Interviewer: The target is a restriction endonuclease from Betaproteobacteria, possibly just one domain of it: MAMPNSSEKYDLEIEALNQFADALAGLWGEQRFAFRELRSPPEPDALCTLDGRPLHVEVGHFYGTQSDAKQLLGRQGKSAATAHEMHQSAQVPLDVRLLTPLNRLLADKATKSYHAPRVWLLVRSVFPLWGLADFRAHRADIAVPAKHPFEQIWLLCGPRSAAGLLRLA

The starting design is a 77-residue minibinder: SSASRRRAAELRDRYSKFIIRGGLKFFAMLAAAGLLTPDDRATLERLRGVDPDDYSDENILAFDRLVKRVKAAQEAQ

Where do they meet?

Designer: The binder's second and fourth helices lie against a largely nonpolar target loop spanning Val126 to Leu129. The end of that second helix reaches a target helix bearing Met86 and His87, while the first meets target Pro159 and Arg160. All structures and outcomes here come from a model's assessment of the interface, not from measurement.

Interviewer: Each trial mutates the parent, the best binder so far. What does Gly23→Leu + Ala33→Ser do?

Designer: The predicted effect is strongly negative. In the parent's second helix, Gly23 grazes target Gln66 and Pro128, and Ala33 nestles against target Ala83 and Met86. The variant cannot be placed reliably, so its contacts offer no explanation.

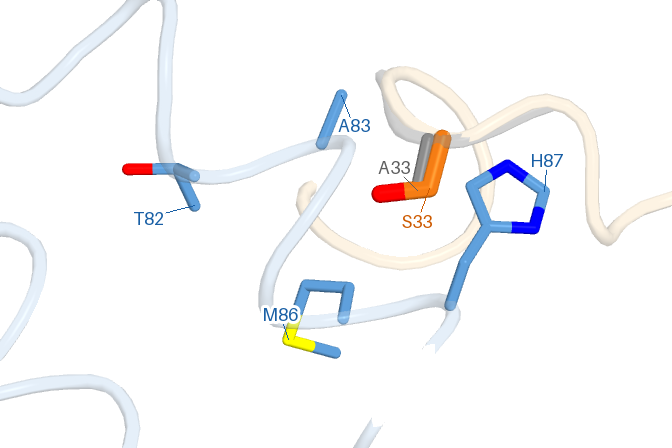
Ala33→Ser overlaid on the parent's pose near target Met86 and His87, with the old side chain gray, the new orange and target residues blue. In every panel, a dashed line is a polar contact in that particular model; the discussion ignores those that don't recur across predictions.

Interviewer: And Asp13→Ala, in the first helix?

Designer: It scores below the parent. Asp13 rests on target Pro159 and hydrogen-bonds to the Arg160 backbone, whereas alanine only brushes target Gly158. Losing that polar anchor probably matters.

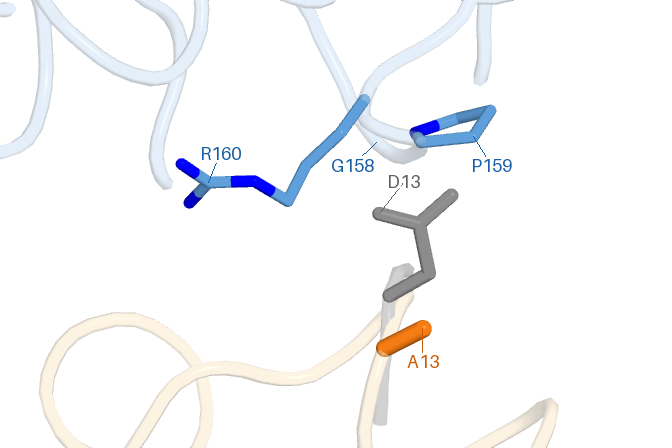
Asp13→Ala beside target Gly158, Pro159 and Arg160.

Interviewer: What about Asp13→Ile + Phe26→Leu?

Designer: Predicted binding is weaker. Isoleucine keeps the contact with target Pro159 but, like alanine, cannot make the hydrogen bond. In the second helix, Leu26 still meets target Leu129. Either mutation could contribute.

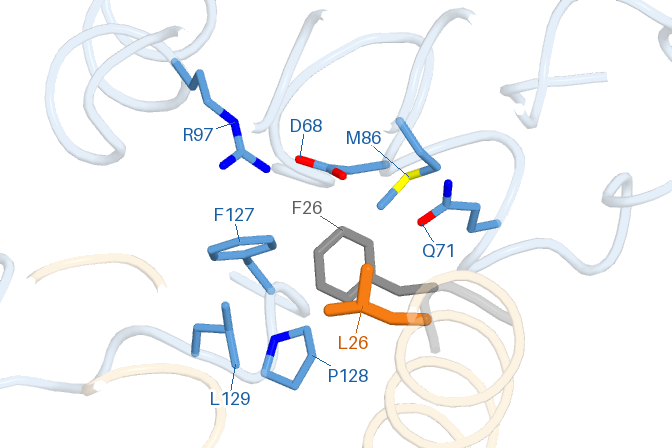
Phe26→Leu near target Phe127, Pro128 and Leu129.

Interviewer: How does Phe18→Gln + Gly23→Thr fare?

Designer: The pair is predicted to impair binding. Phe18, in the second helix, lies against target Leu12, Tyr63 and Val126, while glutamine merely skims Leu12 and Glu15. Thr23 reaches target Pro128, but binder Ile19 loses it. Lost nonpolar packing is a plausible cause.

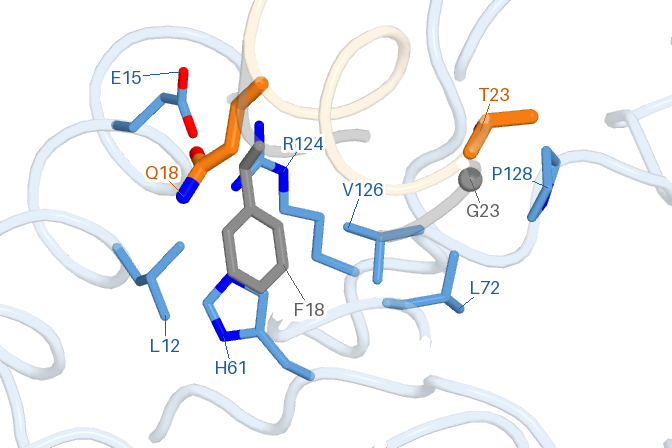
Phe18→Gln + Gly23→Thr with target Leu12, Glu15, Val126 and Pro128.

Interviewer: What happens with Ala32→Ile?

Designer: The predicted effect is positive, and this becomes the parent. Ala32, late in the second helix, has no lasting partner. Isoleucine reaches target Lys78, Ala83 and Met86, apparently covering nonpolar surface that alanine is too short to touch.

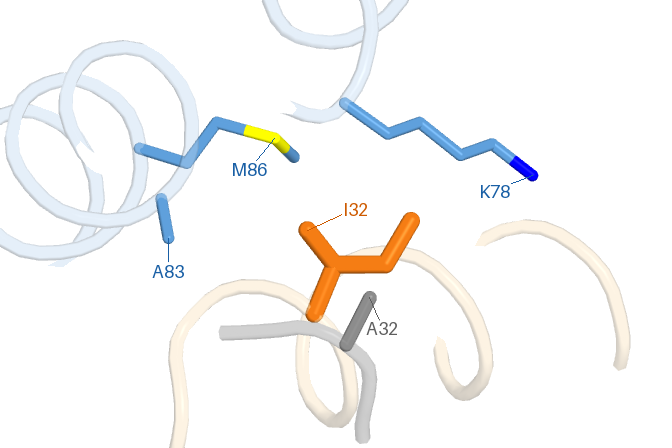
Ala32→Ile beside target Lys78, Ala83 and Met86.

Interviewer: And Ile19→Lys + Leu35→His?

Designer: That is expected to be a weaker binder. Lys19 retains the second helix's contacts with target Val126 and Pro128 and adds a hydrogen bond to the target's Cys157 backbone. Loop residue 35 moves from target His87 to Ala90, and binder Met29 loses target Ala69 and Leu73. The new bond evidently does not guarantee a gain.

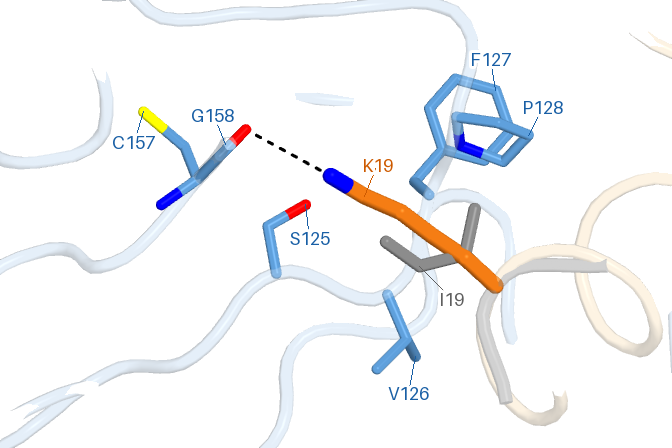
Ile19→Lys near target Val126, Pro128 and Cys157.

Interviewer: What about Ile19→Ala + Gln74→Ala?

Designer: Together they score above the parent and are carried forward. Ala19 only grazes target Val126 and Pro128. In the fourth helix, Ala74 keeps target Leu94 but gives up the hydrogen bond to Arg97. Meanwhile binder Tyr15, Phe18 and Phe26 gain target Pro128, Asp11 and Arg97, respectively. Smaller side chains may let these neighbors settle in.

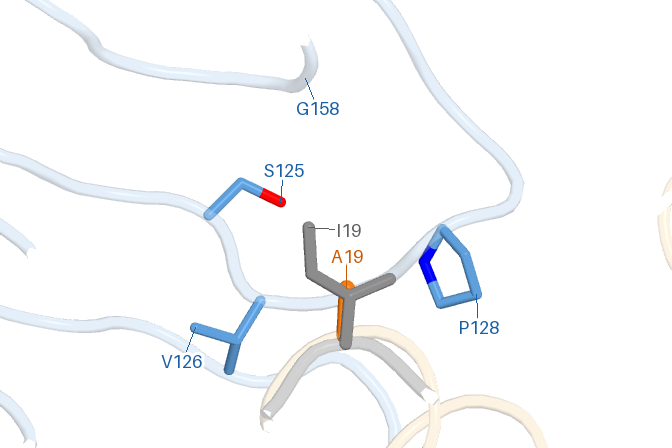
Ile19→Ala beside target Val126 and Pro128.

Interviewer: How about Phe26→Leu + Ile32→Ala?

Designer: Predicted binding is much weaker. Phe26 now touches target Thr65, Arg97, Phe127 and Leu129, and leucine keeps only Leu129. Ala32 abandons target Leu72, Ala83 and Met86, and the binder shifts. Shrinking both side chains probably removes too much packing.

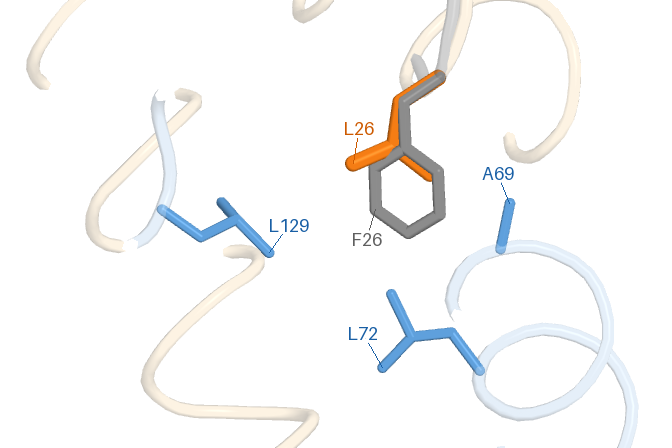
Phe26→Leu near target Ala69, Leu72 and Leu129, with the parent overlaid on the new pose.

Interviewer: What does Ala33→Leu do?

Designer: It scores far below the parent. Alanine fits against target Met86 and His87; leucine holds only Met86, and binder Met29 comes away from target Met86 and Ala90. The extra bulk seems to disturb a close fit.

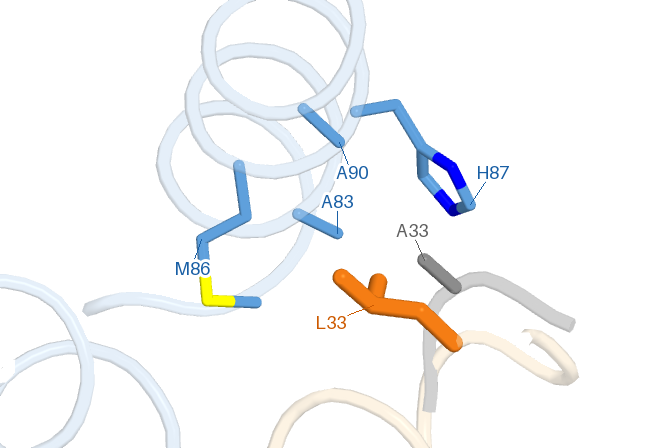
Ala33→Leu beside target Met86, His87 and Ala90.

Interviewer: And Leu35→Ile + Val70→Ile?

Designer: The predicted effect is strongly negative. Residue 35 still meets target His87, and residue 70, in the fourth helix, still just brushes target Leu129. Binder Phe26 loses target Arg97, and Met29 trades target Ala90 for Ala69 and Leu72. The mutated residues' own contacts do not explain the drop.

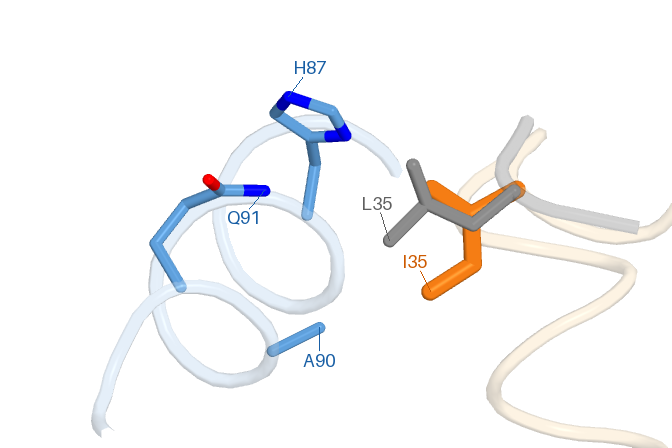
Leu35→Ile near target His87, Ala90 and Gln91.

Interviewer: What comes of Phe27→Pro + Phe63→Thr?

Designer: They are predicted to impair binding severely, with no dependable placement on the target. In the parent, Phe27 covers target Leu129, and Phe63, from the fourth helix, covers target Pro128. Both rings disappear, and proline may also disrupt the second helix.

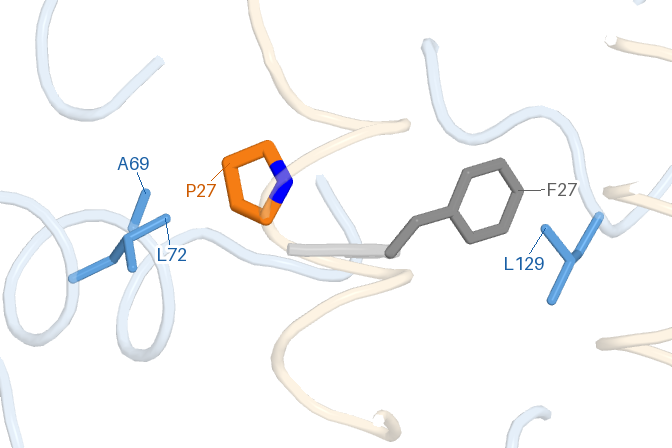
Phe27→Pro overlaid on the parent's pose near target Ala69, Leu72 and Leu129.

Interviewer: And Phe26→Val + Ile32→Arg?

Designer: This is expected to be a far weaker binder. Neither new side chain finds a stable partner, the binder moves, and its Met29 and Ala33 lose target Met86. Valine is probably too short to replace the ring, and arginine poorly suited to a nonpolar patch, though their effects cannot be separated.

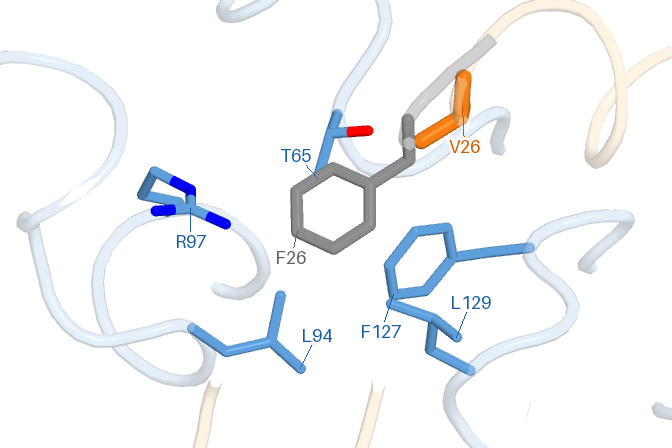
Phe26→Val with target Thr65, Arg97, Phe127 and Leu129.

Interviewer: What about Ala33→Ser alone?

Designer: Predicted binding is much weaker. The binder shifts, and serine leaves target Met86 and His87, only skimming Lys70. Binder Ile32 and Leu35 also lose that target helix. Given the leucine result, position 33 appears to need something both small and nonpolar.

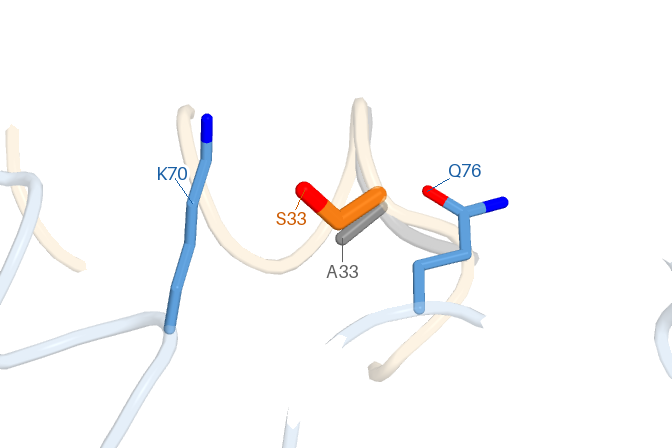
Ala33→Ser near target Lys70 and Gln76, with the parent overlaid on the new pose.

Interviewer: How does Gly22→Glu + Ala74→Gln fare?

Designer: The pair is predicted to improve binding and becomes the parent. Gly22, in the second helix, hardly reaches the target. Glutamate lies against target Tyr63, Thr65 and Val126 through Pro128, hydrogen-bonding to the Gly64 and Thr65 backbone and the Thr65 side chain. A carboxylate suits such hydrogen-bond donors. The restored Gln74 simply keeps target Leu94, so Glu22 is the likelier cause, although no trial isolates it.

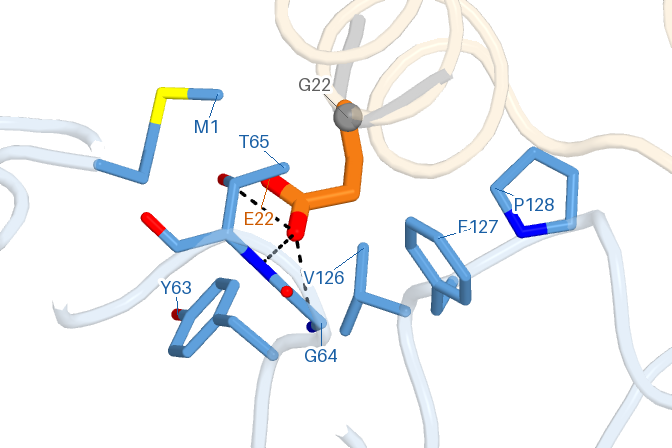
Gly22→Glu among target Tyr63, Gly64, Thr65 and Pro128.

Interviewer: And Gln77→Leu, at the binder's tail?

Designer: It scores about level with the parent, so Gln77 stays. A hydrogen bond to the target's Ala90 backbone gives way to contact with Gln91, apparently an even trade.

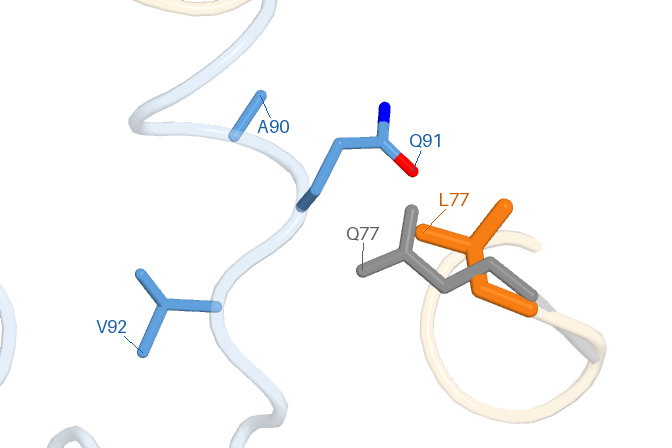
Gln77→Leu beside target Ala90 and Gln91.

Interviewer: What about Met29→Leu?

Designer: Predicted binding is essentially unchanged, and Met29 remains. From the second helix, both side chains reach target Met86 and Ala90, with leucine exchanging Asp68 for Leu72 and Ser89. Either nonpolar residue seems to serve.

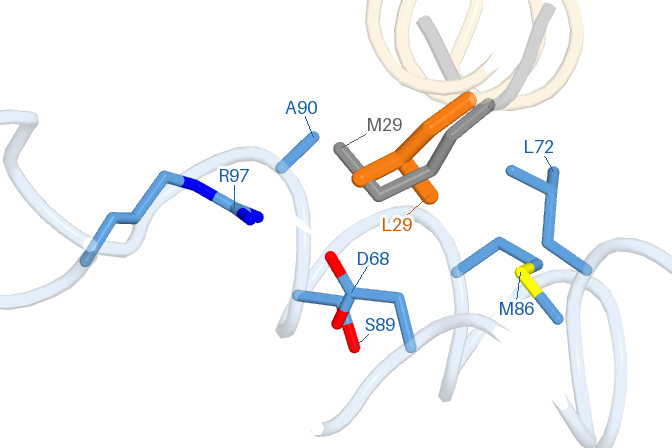
Met29→Leu near target Leu72, Met86, Ser89 and Ala90.

Interviewer: And Gly23→Leu + Phe26→Tyr?

Designer: The predicted effect is strongly negative. Leu23 adds contact with target Phe127 through Leu129, and Tyr26 swaps target Thr65 for Leu94. However, binder Asp13 loses target Pro159 and Arg160, hydrogen bond included. Added bulk may dislodge that anchor, but neither mutation is tested alone.

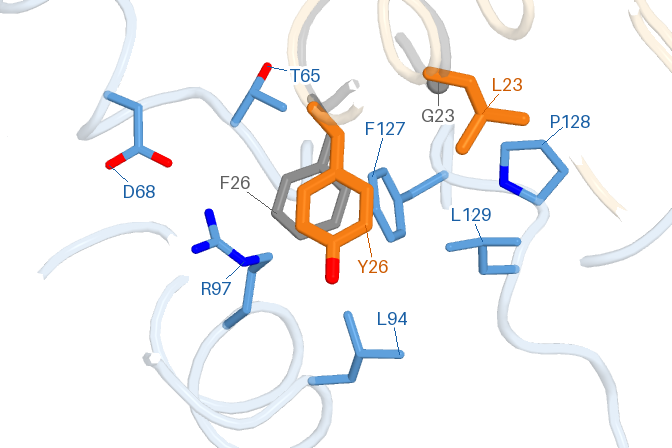
Gly23→Leu + Phe26→Tyr with target Arg97, Phe127, Pro128 and Leu129.

Interviewer: What does Arg21→Ile do?

Designer: The predicted effect is neutral, so the parent stands. Neither side chain makes lasting target contact from this spot in the second helix, which probably explains it.

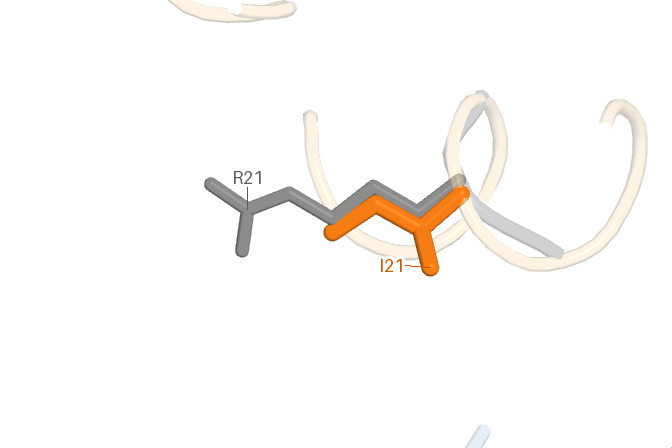
Arg21→Ile, with no target residue close enough to show.

Interviewer: Which design comes out best overall?

Designer: The one carrying Ile19→Ala + Gly22→Glu + Ala32→Ile, with Gln74 restored. It scores far above the start, and its interface is confidently predicted.

Its sequence is: SSASRRRAAELRDRYSKFAIREGLKFFAMLAIAGLLTPDDRATLERLRGVDPDDYSDENILAFDRLVKRVKAAQEAQ

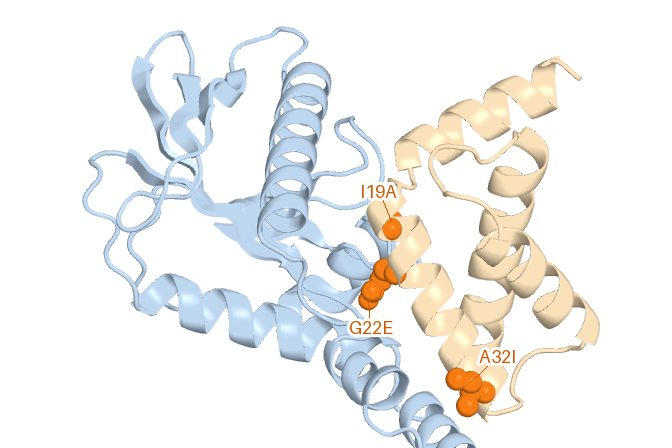
The final complex, target pale blue and binder pale orange, with side chains that differ from the start as orange spheres.

Interviewer: So what does this target want from a binder?

Designer: The predictions favor nonpolar cover over two patches. Binder Phe26, Phe27, Phe63 and Val67 gather on the target's Phe127 to Leu129 stretch, with Phe18 against target Leu12. Around target Met86, His87 and Ala90, the binder does best with methionine or leucine at 29, isoleucine at 32, alanine at 33 and leucine at 35.

They also favor polar anchors, with binder Asp13 at the target's Arg160 backbone and Glu22 at target Gly64 and Thr65. Binder Lys71 keeps a salt bridge to target Asp134, though no trial probes it. Binder positions 21 and 77 tolerate the swaps tried, and 19 can be small.

Avoid removing Asp13 or making Ala33 larger or polar. Replacing Gly23 or Phe26 also accompanies weaker predicted binding every time, although always alongside another mutation.